# Side-chain swaps in a minibinder against the GreA/GreB C-terminal domain

Target, a bacterial GreA/GreB transcription elongation factor sequence containing the C-terminal domain: MESLNKALVLAHIQKTLDEELAVLTRGARASFAAATDPDSRAENKYDTRTLEASYVARGQAQRVQELQSAIHLFQALTQETSSSPSIQLGSFILLDEDQYYFMGPGAGGTEITLDGKEILVITPASPLGKKLMGKRVGDRVEHRPGMGFRITLVE

Starting minibinder, 65 residues: MKKSKEEKIKKLEELIKKDEKQFKKLRKRMLKLYDKGAVTAEEVIERVLYFKQIFGVEQEEILQQ

The two are predicted to dock like this:
Amino acid sequence: MESLNKALVLAHIQKTLDEELAVLTRGARASFAAATDPDSRAENKYDTRTLEASYVARGQAQRVQELQSAIHLFQALTQETSSSPSIQLGSFILLDEDQYYFMGPGAGGTEITLDGKEILVITPASPLGKKLMGKRVGDRVEHRPGMGFRITLVE
Amino acid sequence: MKKSKEEKIKKLEELIKKDEKQFKKLRKRMLKLYDKGAVTAEEVIERVLYFKQIFGVEQEEILQQ
């Protein structure tokens, strides 16, 4: 009951990322339409508003591409059948009994809720994520002096 | 048949209040996670931008009904 299923967690993360991709894609299309609107361009060819809209649209497209890449990496994790006692990409982690993490290859900061528990996608790029890599149940990690956590579950 | 302007305005106001509450929770959560070192500054920014996009999409859907 208190122990969540790793496969279920991963499936919910994937569903969440797919939903986020749909939202980001709609936003990028709307920004692109605004950037290419003939009425906006015809009013003033020296107006930087069209250039600013084009820049915004490119930034949103880059975020879409980055999320698409993360989704593909998460899909590859569903083909993993082995567990490791050491934290690696794909590990489901519990710290101190109440902090749930999934070590992801991307999309850090994504959070899901399952059975009333919040689970954060953490990556090795974060300070805590970097320190968690390779650790095992029973190990302690500190983000900074006085802020330490004990690893109580690794799947 | 099209919806009255009063109905659309009421729906939009309710959505805006909901979105503001969700953003306040997000901000508190992201700052806590950042303080723990669980997220990078770039990840915080991406989460904020994502939620702003959600709010914009939701609001535009009401206006287009």

The target site combined a helical face (Glu20, Val23, Leu24, Arg26, Arg63) with strands and loops around Tyr101, Gly109, Leu120 and Leu128. The binder met it with two helices and their connecting loop. All structures were computed rather than measured, so every effect on binding is a prediction.

Each mutant was made from the reference, the best design up to that point. Swapped residues always belong to the binder.

## 1. Valine 39 to tyrosine

The predicted outcome of swapping valine 39 to tyrosine was a large loss of binding. In the binder's loop, valine had only grazed target Gly109, Leu120, Ser126 and Pro127. Tyrosine hydrogen-bonded to the target's Gly108 backbone, but the binder shifted, and its Lys32 replaced Arg29 in salt bridges to target Glu111 and Glu118. The ring was probably too bulky for the original fit.

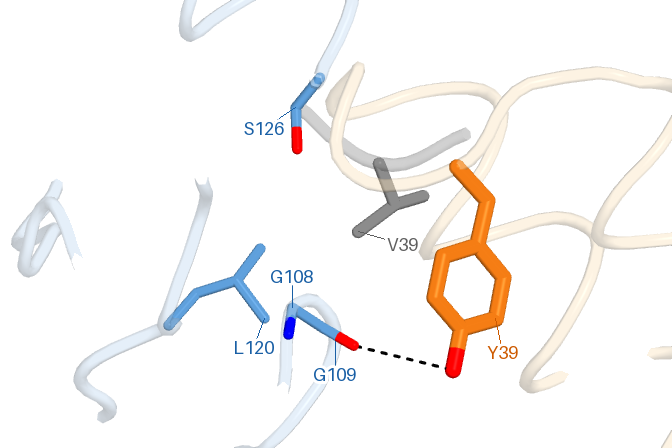
Valine 39 (old side chain, gray) to tyrosine (new, orange), with target Gly108, Gly109, Leu120 and Ser126 (blue). In every panel, a dashed line is a polar contact in that particular model; the text follows the consensus of the predictions, so the two can differ.

## 2. Positions 33, 40, 46 and 57

Against the reference, swapping leucine 33 to lysine, threonine 40 to aspartate, glutamate 46 to histidine and valine 57 to alanine sharply lowered predicted affinity. The mutant could not be placed reliably. Leu33 had rested on target Leu120, and Thr40 on target Ala125 and Ser126. Charges may suit these uncharged surfaces poorly, though no swap was isolated.

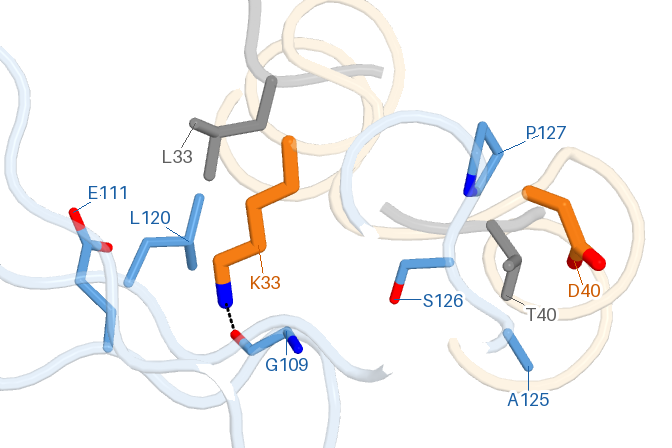
Leucine 33 to lysine and threonine 40 to aspartate, with target Leu120, Ala125 and Ser126.

## 3. Glutamate 46 to tyrosine

The glutamate 46 to tyrosine mutant was expected to bind about as strongly as the reference. Both side chains lay against target Arg63 from the second helix. Removing the negative charge near target Glu66 brought no net benefit, and binder Arg47 lost its packing on target Gly109.

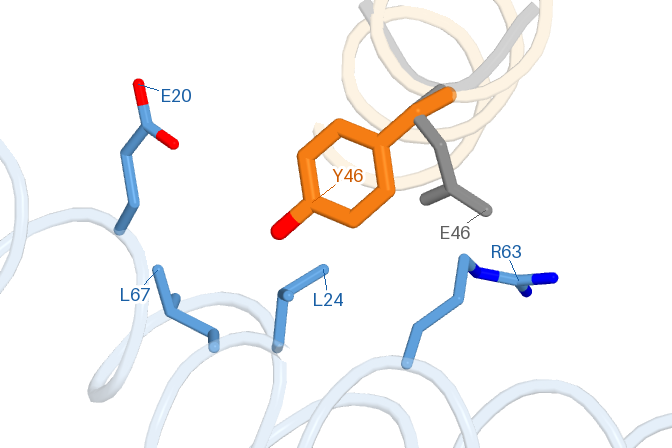
Glutamate 46 to tyrosine, with target Arg63 and Leu67.

## 4. Arginine 47 to alanine

All told, the arginine 47 to alanine mutant was predicted to bind far more weakly. Arginine had reached from the second helix to form a salt bridge with target Glu20 and lean on Gly109. Alanine lacks both the charge and the reach, which may explain why no dependable bound arrangement emerged.

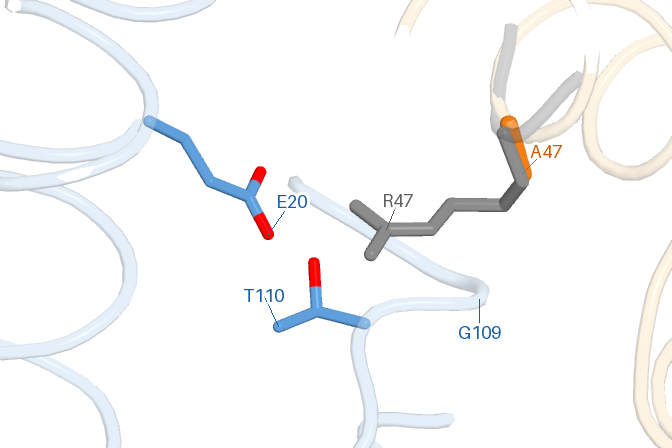
Arginine 47 to alanine, overlaid on the reference pose, with target Glu20, Gly109 and Thr110.

## 5. Positions 37, 46, 53 and 57

Swapping glycine 37 to phenylalanine, glutamate 46 to aspartate, glutamine 53 to methionine and valine 57 to tryptophan gave a large computed loss of binding. The binder's placement became uncertain. Gly37 had made a backbone-to-backbone hydrogen bond with target Leu128. Phenylalanine may have distorted that loop, or tryptophan crowded target Val23 and Arg26, but the effects were inseparable.

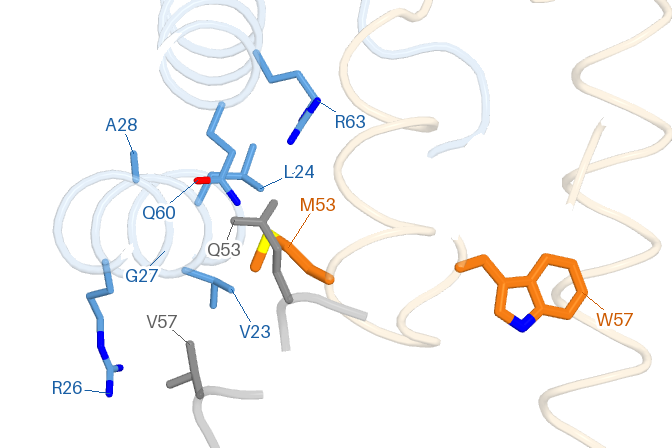
Glutamine 53 to methionine and valine 57 to tryptophan, overlaid on the reference pose, with target Val23, Leu24 and Arg26.

## 6. Glutamine 53 to glycine

Swapping glutamine 53 to glycine kept predicted affinity near the reference level. This second-helix position stopped packing against target Leu24, and binder Leu49 came off target Arg63. Neither contact seemed essential in this design.

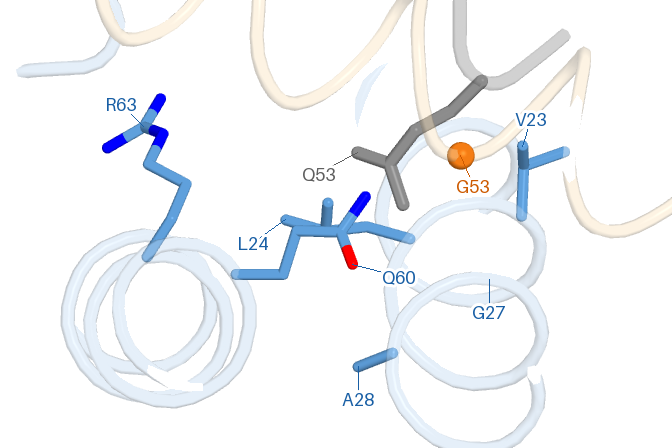
Glutamine 53 to glycine, with target Leu24, Gly27 and Gln60.

## 7. Positions 34, 46, 47 and 53

The mutant combining tyrosine 34 to glutamate, glutamate 46 to arginine, arginine 47 to glutamine and glutamine 53 to phenylalanine was expected to bind much less strongly. Arg46 gained a salt bridge to target Glu66, and Phe53 covered target Leu24, Gly27 and Gln60. However, Gln47 lacked the salt bridge to target Glu20. That loss is a plausible cause, consistent with mutant 4, although the other swaps may have contributed.

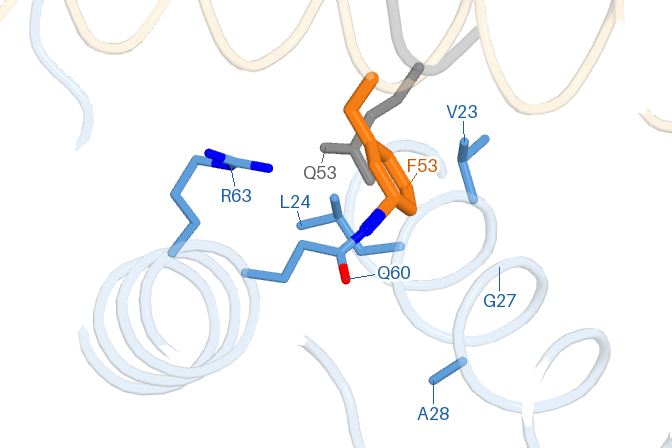
Glutamine 53 to phenylalanine, with target Leu24, Gly27 and Gln60.

## 8. Glutamate 43 to histidine

Overall, the glutamate 43 to histidine mutant showed no real difference in modelled binding. Early in the second helix, histidine kept the contact with target Gly108 but dropped the hydrogen bond to Thr123, suggesting that this bond was dispensable.

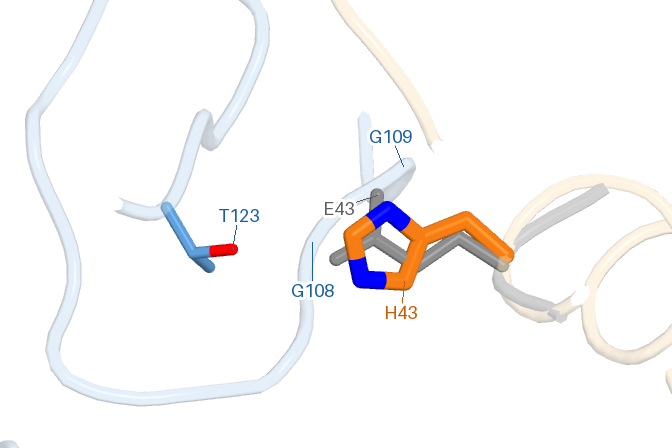
Glutamate 43 to histidine, with target Gly108 and Thr123.

## 9. Lysine 36 to arginine

The outcome of swapping lysine 36 to arginine was no real change in predicted binding. At the end of the first helix, lysine had hydrogen-bonded to target Gln99 and touched Met147. Arginine bonded to both Gln99 and Tyr101 but left Met147, apparently an even trade.

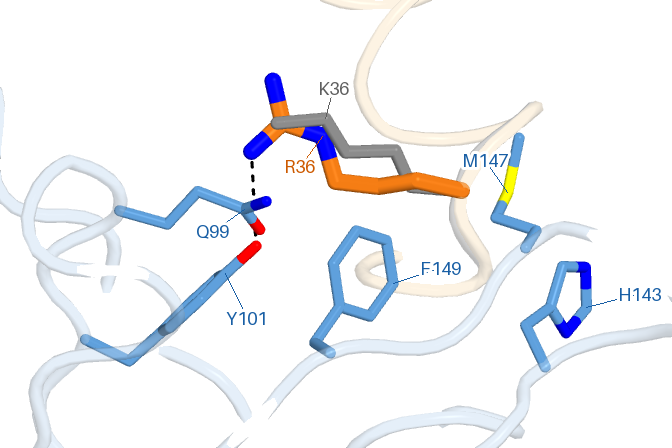
Lysine 36 to arginine, with target Gln99, Tyr101 and Met147.

## 10. Valine 39 to alanine

Relative to the reference, swapping valine 39 to alanine greatly lowered computed affinity. No trustworthy complex resulted, which valine's light contacts did not readily explain. Since tyrosine also fared badly, this position may need a medium-sized side chain to shape the loop.

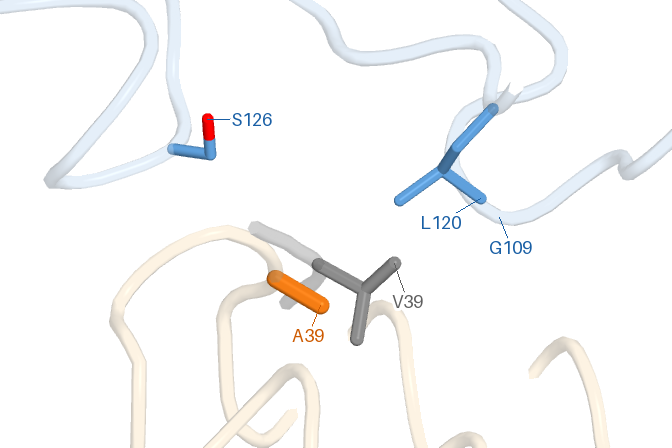
Valine 39 to alanine, with target Gly109, Leu120 and Ser126.

## 11. Glutamate 46 to glycine

The glutamate 46 to glycine mutant was predicted to bind about as strongly as the reference. Glycine gave up both the packing against target Arg63 and the like-charge approach to Glu66. Together with mutant 3, this suggested that the side chain contributed little on balance.

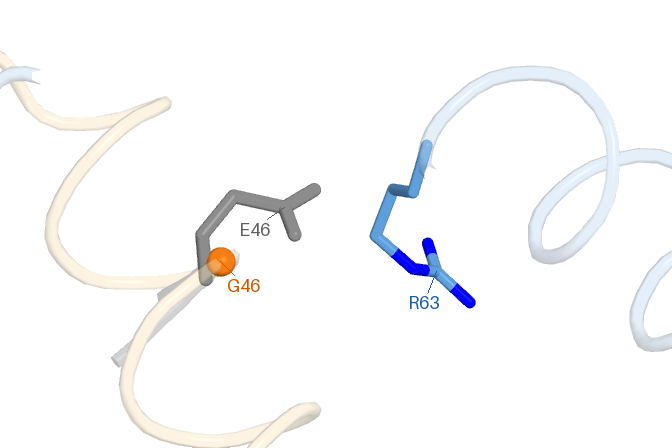
Glutamate 46 to glycine, with target Arg63.

## 12. Tyrosine 50 to isoleucine

All told, the tyrosine 50 to isoleucine mutant was predicted to bind more strongly. Midway along the second helix, tyrosine had lain across target Glu20, Val23 and Leu24, whereas isoleucine met Leu24 and Arg63. Binder Ile54 now reached target Glu20, and binder Val57 reached target Val23 and Gly27. The smaller nonpolar side chain probably let the helices fit more closely. This mutant replaced the starting design as the reference.

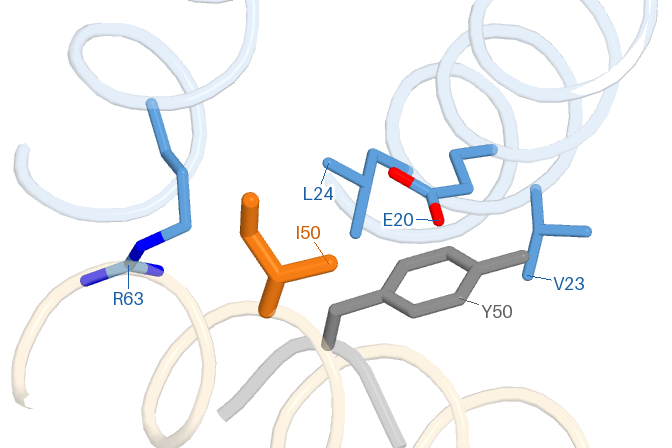
Tyrosine 50 to isoleucine, with target Glu20, Val23, Leu24 and Arg63.

## 13. Methionine 30 to glutamate

The computed outcome of swapping methionine 30 to glutamate was a large loss of binding. The binder had no reliable placement, although this first-helix methionine had merely brushed target Gly109. Direct contacts explained little; the new charge may have disturbed the binder's own packing.

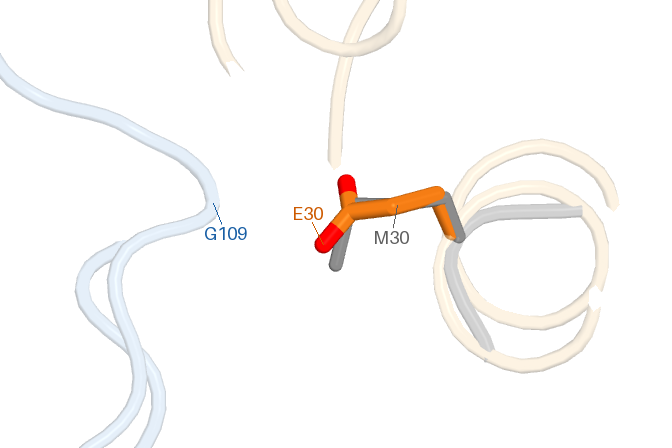
Methionine 30 to glutamate, overlaid on the reference pose, with target Gly109.

## 14. Positions 36, 38, 57 and 60

With the reference as baseline, swapping lysine 36 to glutamine, alanine 38 to leucine, valine 57 to threonine and glutamate 60 to leucine raised predicted affinity. In the loop, position 38 exchanged a backbone hydrogen bond to target Ser126 for packing against Tyr101, Leu120 and Leu128, a hydrophobic patch well suited to leucine. Position 36 traded its bond to target Gln99 for a backbone hydrogen bond to His143.

Thr57 added a contact with target Arg26, while Leu60 only skimmed target Ala30. Elsewhere, binder Phe51 reached target Glu20, and binder Gln53 bonded to the target's Leu24 backbone. Binder Arg29 and Ile50 lost their contacts with target Glu118 and Arg63, respectively. No single swap could be credited, and all four were carried into the new reference.

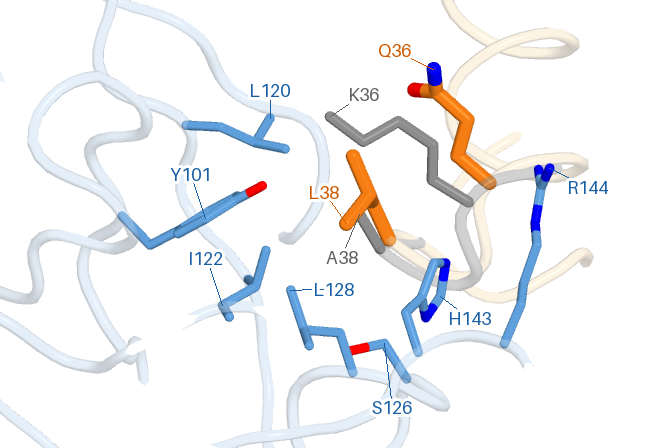
Alanine 38 to leucine and lysine 36 to glutamine, with target Tyr101, Leu120, Leu128 and His143.

## 15. Alanine 41 to lysine

The alanine 41 to lysine mutant was expected to bind about as well as the reference. Neither residue, at the start of the second helix, held a lasting target contact. Binder Asp35 gained a backbone hydrogen bond to target Arg144 without evident benefit, and the swap was not kept.

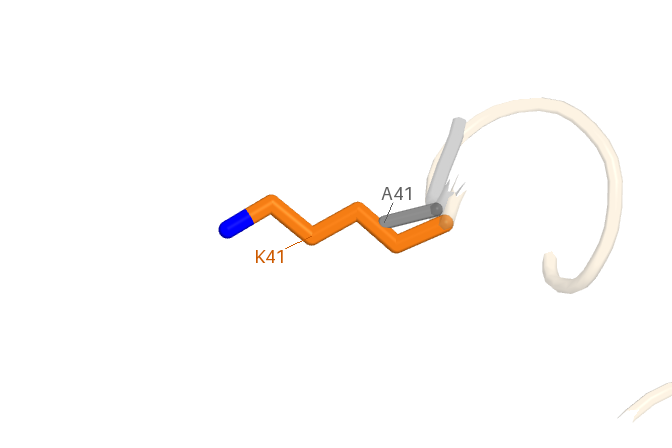
Alanine 41 to lysine, with no target residue near enough to draw.

## 16. Positions 49, 51, 53 and 57

Taken together, swapping leucine 49 to glycine, phenylalanine 51 to tyrosine, glutamine 53 to serine and threonine 57 to isoleucine weakened predicted binding. The binder shifted, Ser53 lacked glutamine's hydrogen bonds to target Leu24 and Arg63, and Ile57 made no consistent contact. Gly49 and Tyr51 touched the target only lightly, and binder Ile50 came off target Leu24. The second helix appeared to have loosened broadly.

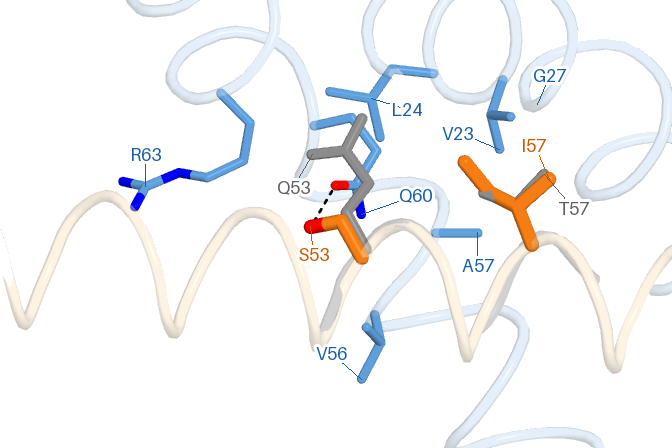
Glutamine 53 to serine and threonine 57 to isoleucine, with the old binder overlaid on the new pose beside target Val23, Leu24 and Gln60.

## 17. Positions 39, 49, 54 and 61

The predicted outcome of swapping valine 39 to isoleucine, leucine 49 to arginine, isoleucine 54 to methionine and glutamate 61 to proline was a loss of binding. Ile39 settled against target Gly109, and Met54 kept isoleucine's contacts. However, Arg49 brought a positive charge beside target Arg63, and proline, a helix breaker, removed the salt bridge to target Arg26. Either could have contributed, but neither was tested alone.

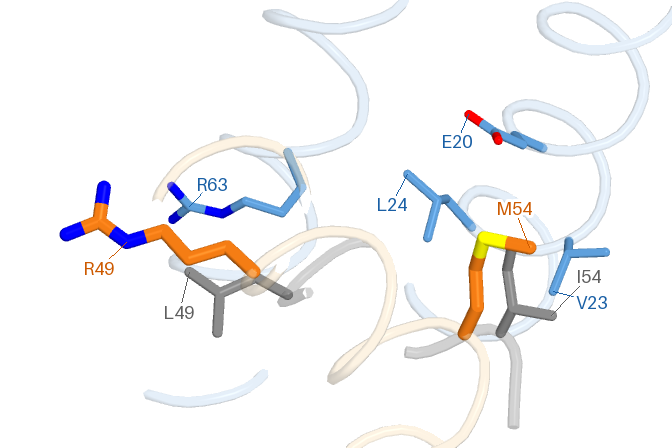
Isoleucine 54 to methionine and leucine 49 to arginine, with target Glu20, Val23, Leu24 and Arg63.

## 18. Threonine 57 to leucine

Compared with the reference, swapping threonine 57 to leucine lowered computed affinity. Leucine still met target Val23 and Gly27 but not Arg26, and binder Gln53 lost its hydrogen bonds to the target's Leu24 backbone and Arg63. The longer side chain may have held the helix slightly away from the target.

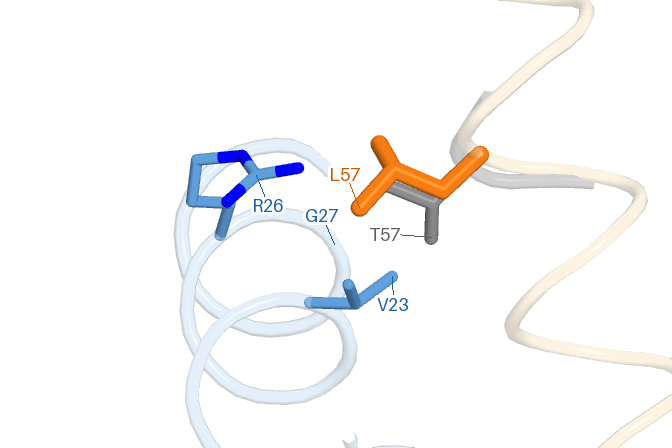
Threonine 57 to leucine, with target Val23, Arg26 and Gly27.

## The final design and what the target wants

Mutant 14 was the best design overall: MKKSKEEKIKKLEELIKKDEKQFKKLRKRMLKLYDQGLVTAEEVIERVLIFKQIFGTEQLEILQQ

It differed from the start at Gln36, Leu38, Ile50, Thr57 and Leu60, and was predicted to bind far more strongly, through a confidently modelled interface.

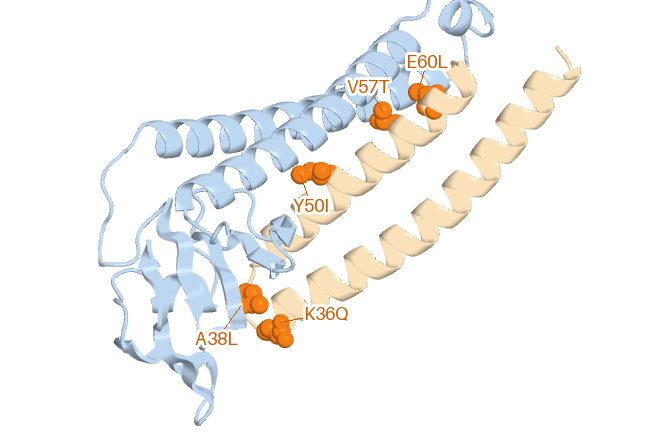
The final complex, with the target pale blue, the binder pale orange and side chains that differ from the start as orange spheres.

The predictions favored a binder that engaged both parts of the site. In the binder's loop, Gly37 bonded to the target's Leu128 backbone, nonpolar Leu38 covered the Tyr101, Leu120 and Leu128 patch, and valine at 39 outperformed both alanine and tyrosine. The first helix added Leu33 against target Leu120 and Arg29 against target Glu111.

On the second helix, the predictions favored positively charged Arg47 opposite target Glu20, aliphatic Ile50 and Ile54 over target Leu24, and a short side chain such as threonine at 57. Gln53 and Glu61 supplied polar contacts, while positions 41, 43 and 46 tolerated the single swaps tried. The predictions argued against removing Arg47, putting glutamate at 30 or lengthening position 57 to leucine. Less certainly, because these came in combinations, they also disfavored charges at 33 and 40, bulk at 37, arginine at 49 and proline at 61.